The target is a DUF1491 family protein.

Target sequence: MNQIRSEFWVQALLRRAEVAGAMGGVVRKGDVDAGAVLVRVSRLDGTSNFYVPARDMDGHRIWIQPLGPEPVEDERLNTYCDRRLEDDPDIWVVEIEDRSGRHFLTEPVEA

Starting antibody Fv, with heavy (H:) and light (L:) chains each numbered sequentially: VH: QVQLVQSGAEVKKPGASVKVSCKAFGYTFTSQGIHWVRQAPGQGLEWVGWINIRRGTTNYAQKFQGRVTMTRDTSISTAYMELSRLRSDDTAVYYCARSEEFLPVLDIWGQGTMVTVSS VL: DIQMTQSPSSVSASVGDRVTIACRASESNIYNPNWYQQRPGKAPQLLIYAASTLASGVPSRFSGSGSGTDFTLTINSLQPEDFATYYCQQEYNYHFTFGGGTKLEIK

In silico complex, binder last:
């Protein structure tokens, strides 16, 4: 079920982060209605955790970590994001800054 | 339930073409790419190429450039691979597989289609 | 393209054994390899992605590790259903490359 516009979903995420004391912002704005949202969590040490949308076997929204579950160097993540934006300029890249790596996502993260 | 169902086995003569279909069920077909991978009898997996279903753009392994065409029909959630100028060493099981949208991994595979090329 | 070299090409082991399969990439990449299991007569199935994350439903006796160019798949406490061929796979510049496979035979 599609339901909320991507722009609103991003704003809600950033608001959740802000309420918890984590700064955040839009690194790359995508399609306001339907753009997929990629979420990076900067640990403020040159590394980030990184989450992308996926679906489980039952079709439910989940998050996966395409570069692994451990924090990755920001340069590697920047290369990933640049390549995806070349392929699909409609995607969003959102960054949350949190030293402990909190992502504030409401759907399960596949471990 | 997410699955990919492929067309049935084909027997072809050298020089002919074959077109294999791969119908998707249980997910939004346009959100994820379709790859084709073949396996000759007793051999390993060989990547043939992929199609971005949303955009219709393709990438083929160099070995197959000029002989393979990958297409899709989004109205029936079906991807196609056509291989032309067949030769005996094209005899293989041809699999379609779905890639994750944002991770280059093949999470769901079709059952395979045996293509036999013999004189 | 990145070449993927697997070793050994085959291994024979007993139920309960620990088996380790290696995969070496010809150069490092932003993506870590994925692993697939193929049982005889069946399509391959995703086992591990991004070097170390188990796919849904995969038993915990499977694990993956590695970084850079050297990666391993480990099966702890081998079971009869683990008789299969295992492939690593990498992506570079939209092209996929599979390793040559490792056939695991149960004694």
């Amino acid at each position: 079920m599609n339901q909320i516009r991507s722009e609103f979903w991003v704003q809600a995420l950033l608001r959740r982060a802000e309420v918890a004391g984590a700064m955040g912002g839009v690194v790359r704005k995508g399609d306001v209605d339907a753009g997929a949202v990629l979420v990076r969590v900067s640990r403020l040490d040159g590394t980030s955790n990184f989450y992308v949308p996926a679906r489980d076997m039952d079709g439910h929204r989940i998050w996966i970590q395409p570069l692994g579950p451990e924090p990755v160097e920001d340069e590697r993540l920047n290369t990933y994001c640049d390549r995806r934006l070349e392929d699909d300029p409609d995607i969003w890249v959102v960054e949350i800054e949190d030293r402990s790596g909190r992502h504030f996502l409401t759907e399960p993260v596949e471990a | 339930q997410v699955q990919l169902v492929q067309s049935g086995a084909e027997v072809k003569k050298p020089g002919a073409s074959v077109k294999v279909s791969c119908k998707a069920f249980g997910y939004t077909f346009t959100s994820q790419g379709i790859h084709w991978v073949r396996q000759a009898p007793g051999q390993g997996l060989e990547w043939v190429g992929w199609i971005n279903i949303r955009r219709g753009t393709t990438n083929y392994a160099q070995k197959f450039q000029g002989r393979v065409t990958m297409t899709r029909d989004t109205s029936i959630s079906t991807a196609y691979m056509e291989l032309s100028r067949l030769r005996s060493d094209d005899t293989a099981v041809y699999y379609c597989a779905r890639s994750e949208e944002f991770l280059p991994v093949l999470d769901i595979w079709g059952q395979g289609t045996m293509v036999t090329v013999s004189s | 393209d990145i070449q993927m070299t697997q070793s050994p090409s085959s291994v024979s082991a007993s139920v309960g054994d620990r088996v380790t399969i290696a995969c070496r990439a010809s150069e490092s990449n932003i993506y870590n390899p994925n692993w697939y299991q193929q049982r005889p007569g069946k399509a391959p199935q995703l086992l591990i992605y991004a070097a170390s994350t188990l796919a849904s439903g995969v038993p915990s006796r499977f694990s993956g590790s590695g970084s850079g160019t050297d990666f391993t798949l480990t099966i702890n406490s081998l079971q009869p259903e683990d008789f299969a061929t295992y492939y690593c796979q990498q992506e570079y510049n939209y092209h996929f490359t599979f390793g040559g496979g490792t056939k695991l035979e149960i004694k």

All structures and binding effects here are computed predictions, not measurements.

## Glutamate in CDR-L1

What does L:I30E do? Predicted affinity decreases. L:Ile30 rests against the target's helical Arg76, Thr79 and Tyr80, and its backbone hydrogen-bonds to Arg76. The mutant has no reliable pose, so we can only infer that a charge suits this spot poorly, despite the nearby arginine.

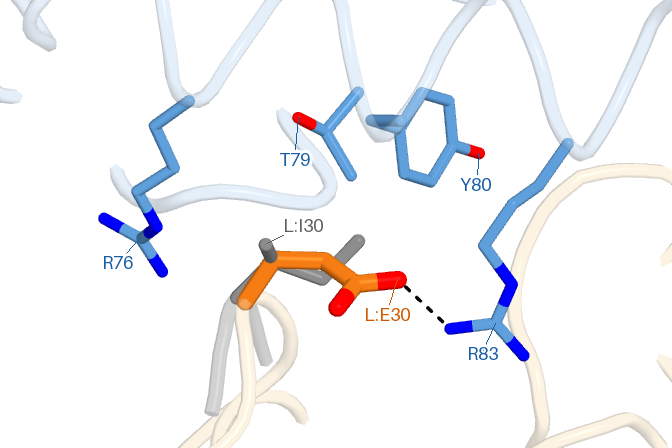
L:I30E, with the old side chain gray, the new one orange, and target Arg76, Thr79, Tyr80 and Arg83 blue. These views use one predicted model apiece and draw its polar contacts as dashes; only those that persist from model to model count as bonds in the text.

## Methionine and aspartate

How does H:F102M fare alongside L:I30D? The pair is expected to reduce affinity sharply. H:Phe102 nestles among target Ala36, Leu38, Val52, Pro53 and Ile91, with a backbone hydrogen bond to Tyr80. Flexible methionine may fill this hydrophobic pocket less well, but the mutant cannot be placed confidently, and the aspartate could share the blame.

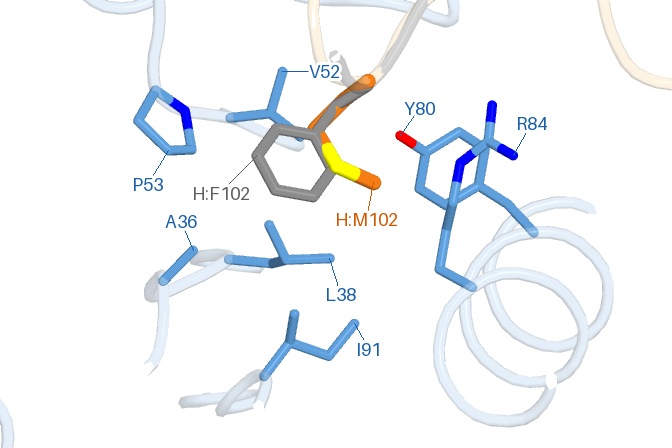
H:F102M laid onto the earlier pose, among target residues including Leu38, Val52 and Ile91.

## Branched side chains

What about H:F102I with L:T53V? The predicted effect is strongly negative, and the binding mode is uncertain. L:Thr53 only grazes target Pro69 and Ala111, making the lost phenylalanine ring the likelier cause, though neither swap is tested alone.

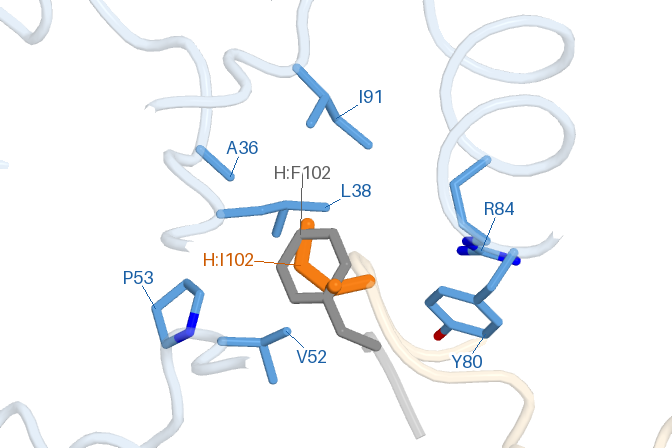
H:F102I near target Ala36, Leu38, Val52, Pro53 and Ile91.

## Swaps in CDR-H2 and CDR-L1

Does H:R55N with L:Y31I help? It is predicted to impair binding. L:Tyr31 lies against target Leu67 and Tyr80 and hydrogen-bonds to Arg84, whereas isoleucine keeps only Tyr80. Heavy position 55 makes just glancing contact either way.

The pose also shifts. New contacts, including a salt bridge from H:Arg54 to target Asp90, apparently fail to offset further losses at target Met57 and Glu110.

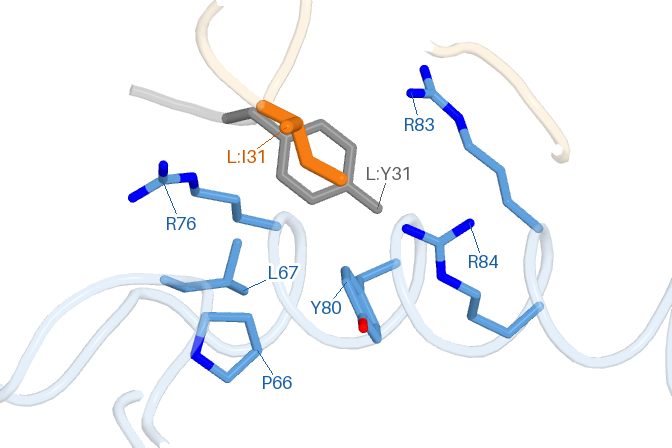
L:Y31I with target residues including Leu67, Tyr80 and Arg84.

## A pair in CDR-L3

What follows from L:E91A plus L:Y94Q? Predicted affinity decreases steeply. In the current lead, L:Glu91 forms a salt bridge with target Arg83, while L:Tyr94 leans on Arg83 and Asp87 and hydrogen-bonds to the latter. No dependable pose emerges, but removing both the charge and the ring plausibly loosens the hold on this helix.

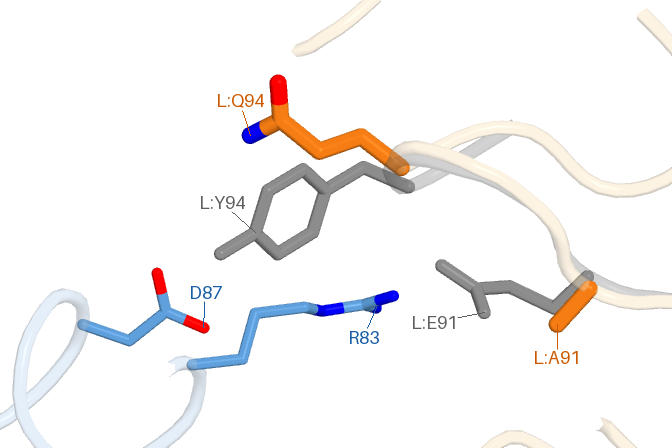
L:E91A and L:Y94Q laid onto the earlier pose, beside target Arg83 and Asp87.

## Leucine and serine

How does H:F102L do with L:N32S? This mutant is predicted to impair binding severely, and its placement is unresolved. L:Asn32 only brushes target Arg76, so suspicion again falls on position 102. Methionine, isoleucine and leucine all fare badly there, suggesting that the pocket prefers a flat ring, although each comes with another swap.

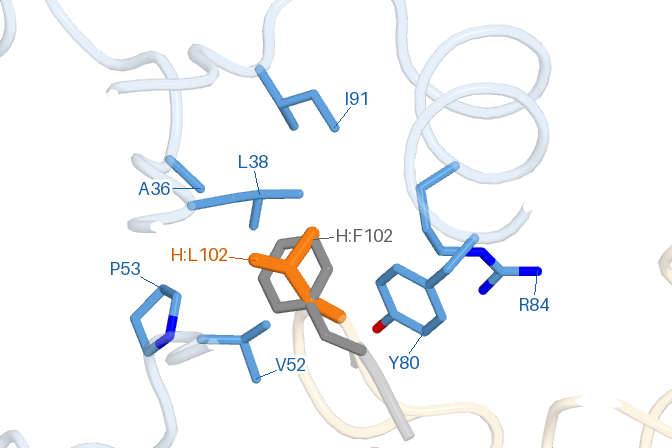
H:F102L amid target residues including Leu38, Val52, Tyr80 and Ile91.

## Tyrosine for proline

What happens with H:P104Y alone? A large drop in affinity is predicted. H:Pro104 has only a faint contact with target Arg84, and the mutant has no trustworthy pose, so contacts do not explain the result. Proline may shape the loop carrying H:Phe102, or tyrosine may be too bulky.

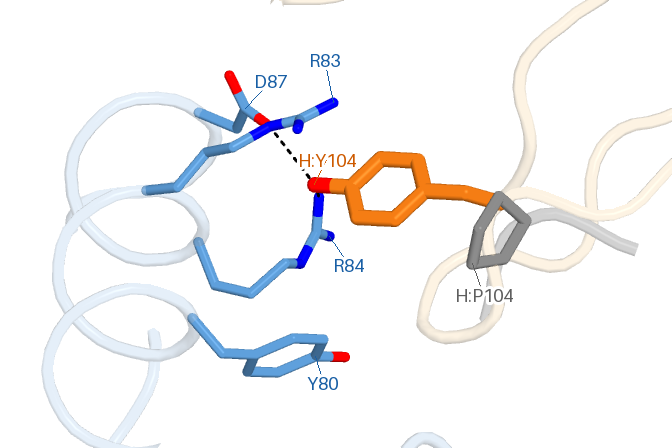
H:P104Y beside target Tyr80, Arg83, Arg84 and Asp87.

## Lysine for arginine

Does the charge-preserving H:R55K make a difference? It is expected to reduce affinity. The arginine scarcely reaches target Asp87, while lysine hydrogen-bonds to that residue's backbone. This apparent gain leaves the decline unexplained.

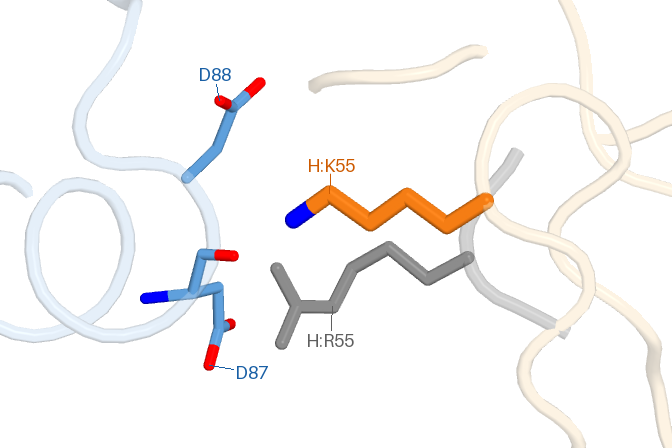
H:R55K next to target Asp87 and Asp88.

## Opposite charges on the light chain

What if L:I30E is paired with L:Y94K? The predicted effect is negative. L:Glu30 forms a salt bridge with target Arg83, and L:Lys94 forms one with Asp87. However, position 30 stops packing against Arg76 and Thr79, the tyrosine's packing is gone, and contacts with target Met57, Leu67 and Glu110 are lost. Surface salt bridges compete with water and may not repay that much packing.

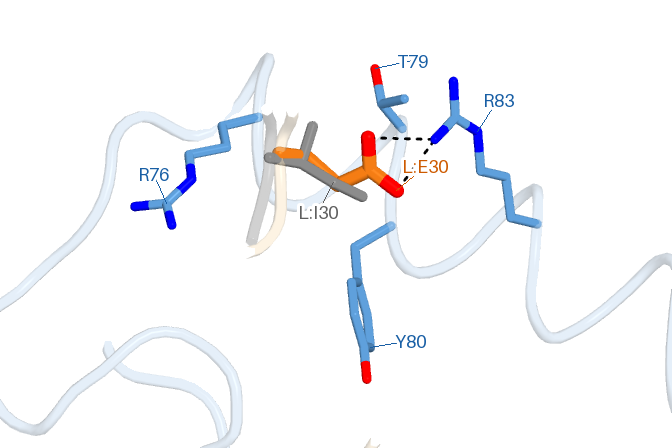
L:I30E with target Arg76, Thr79, Tyr80 and Arg83.

## Into the framework

How do L:N32E and L:Y49H fare together? They are expected to reduce affinity greatly. The framework residue L:Tyr49 lies against target Glu110 and hydrogen-bonds to it, while L:Asn32 hardly engages Arg76. The shorter histidine may miss Glu110, or the added charge may be unwelcome, but without a credible pose the cause stays open.

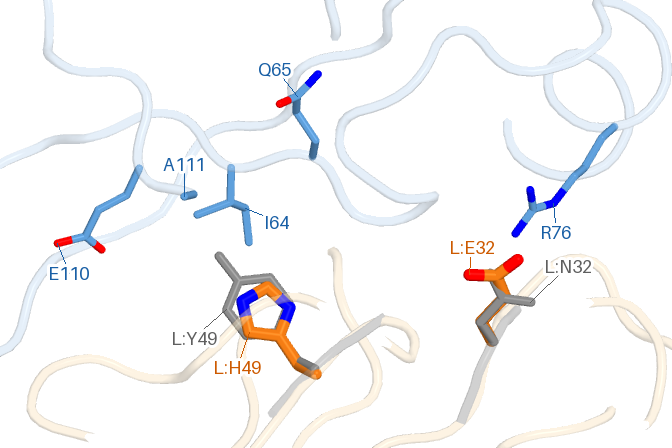
L:Y49H and L:N32E with target residues including Ile64, Arg76 and Glu110.

## Rings in CDR-L2

What do L:L54H and L:S56Y bring? Predicted affinity is essentially unchanged, and the swaps are not kept. Position 54 has no stable target contact before or after. L:Ser56 skims target Glu110, whereas tyrosine settles against Met57. Meanwhile H:Ile108 loses Met57 and L:Tyr49 loses its packing against Glu110, so gains and losses may cancel.

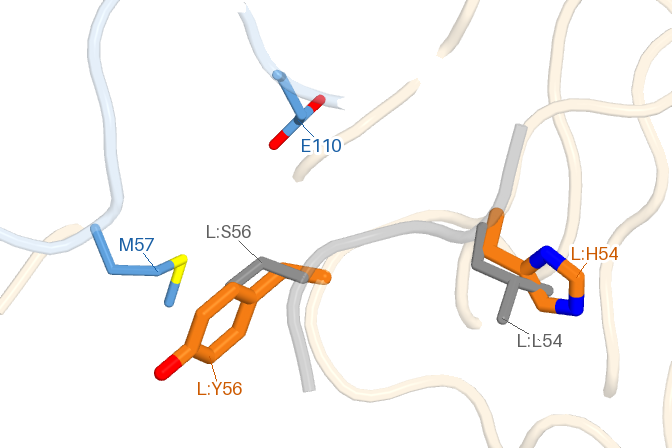
L:S56Y and L:L54H with target Met57 and Glu110.

## An amide for an acid

What does H:E100Q do? Predicted affinity increases, and this mutant becomes the current lead. The glutamate only grazes target Ala54 and Ile64. Glutamine packs against Ala54 and hydrogen-bonds to the backbone of target Arg55. Its amide is neutral and can donate a hydrogen bond, which probably suits this strand better than a carboxylate. Elsewhere, H:Val2 gains contact with target Met57, and L:Tyr94 loses its packing against Arg83.

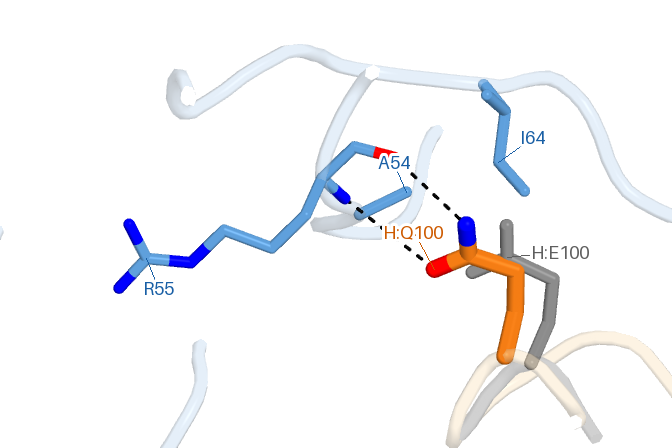
H:E100Q beside target Ala54, Arg55 and Ile64.

## One larger, one smaller

What comes of adding H:V105F and L:I30S? The predicted effect is strongly positive, and both join H:E100Q in the current lead. Serine gives up isoleucine's packing along the target helix but keeps the backbone hydrogen bond to Arg76. Position 105 makes no lasting target contact as either residue.

Around them, H:Asn52 gains a hydrogen bond to target Asp87, H:Pro104 meets Pro66, and L:Tyr31 packs against Arg76. In exchange, H:Val2 leaves Met57, H:Leu103 leaves Pro66, and L:Tyr31 loses its bond to Arg84. The loops may be settling into a better fit, but neither swap can be credited alone.

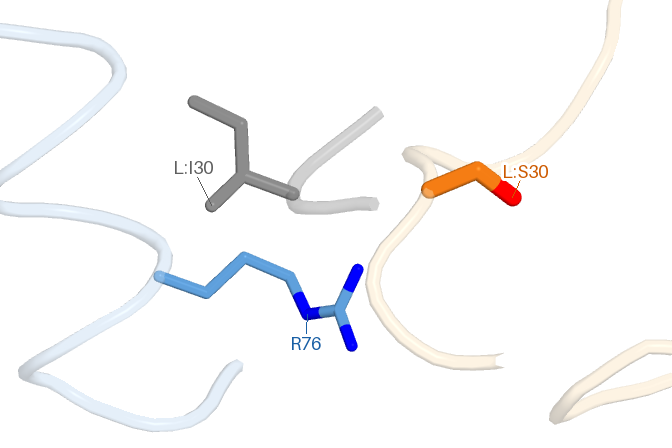
L:I30S near target Arg76, with the old binder laid onto the new pose.

## Threonine and arginine

How does the current lead respond to L:S56T with L:N93R? Predicted affinity decreases. L:Asn93 touches target Arg83 and hydrogen-bonds to it. Arginine keeps the contact but trades the bond for a likely repulsion between positive charges. Position 56 goes from no stable contact to brushing target Glu110. Losses elsewhere include the bond from H:Asn52 to target Asp87.

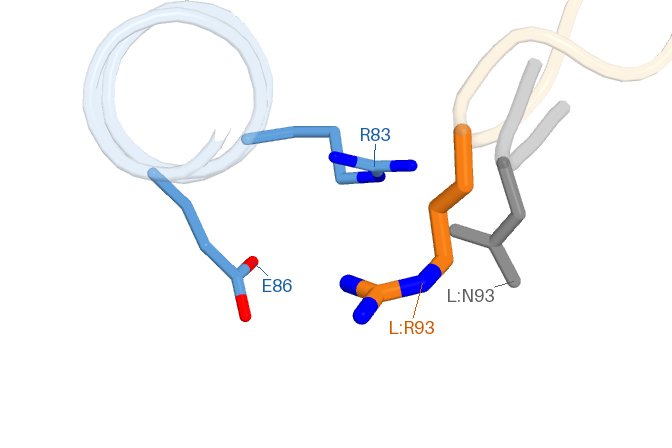
L:N93R with target Arg83 and Glu86.

## An acid on each chain

What about H:S31D with L:S30E? The pair is predicted to impair binding. Heavy position 31 makes no steady contact either way. L:Glu30 keeps the backbone bond to target Arg76, adds packing against Thr79, Tyr80 and Arg83, and forms a salt bridge with Arg83. Yet H:Asn52 loses target Asp87, H:Pro104 loses Pro66, and L:Tyr31 loses Leu67, suggesting that the local gain costs the wider fit.

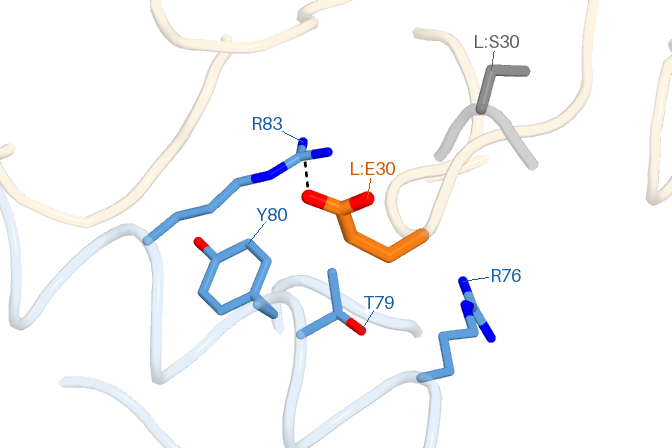
L:S30E with target Arg76, Thr79, Tyr80 and Arg83, the old binder laid onto the new pose.

## What this target wants

The best design carries H:E100Q, H:V105F and L:I30S, and is predicted to bind far better than the start: VH: QVQLVQSGAEVKKPGASVKVSCKAFGYTFTSQGIHWVRQAPGQGLEWVGWINIRRGTTNYAQKFQGRVTMTRDTSISTAYMELSRLRSDDTAVYYCARSQEFLPFLDIWGQGTMVTVSS VL: DIQMTQSPSSVSASVGDRVTIACRASESNSYNPNWYQQRPGKAPQLLIYAASTLASGVPSRFSGSGSGTDFTLTINSLQPEDFATYYCQQEYNYHFTFGGGTKLEIK

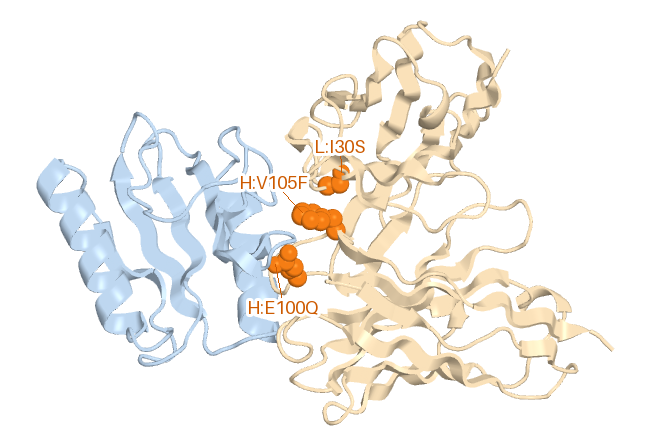
The final complex, with the target pale blue, the binder pale orange, and the changed side chains as orange spheres.

In CDR-H3, the predictions favor phenylalanine at H:102, in the pocket formed by target Ala36, Leu38, Val52, Pro53 and Ile91. They also favor a neutral amide at H:100, reaching the backbone of target Arg55, and proline over tyrosine at H:104. Phenylalanine at H:105 and a small, neutral serine at L:30 are favored as a pair.

Along the target helix, the favored design keeps tyrosines at L:31 and L:94, which offer both packing and hydrogen bonds. L:Asn93 bonds to target Arg83, and L:Glu91 now pairs with Arg84. Further out, H:Asn52 and H:Arg55 bond to target Asp87, H:Arg54 pairs with Asp88, and L:Tyr49 holds Glu110.

Single swaps argue against glutamate at L:30, tyrosine at H:104 and lysine at H:55. Paired swaps also caution against aliphatic residues at H:102, a positive charge facing target Arg83, and replacing the contacting tyrosines. On this surface, the predictions favor preserving the overall fit over adding a salt bridge.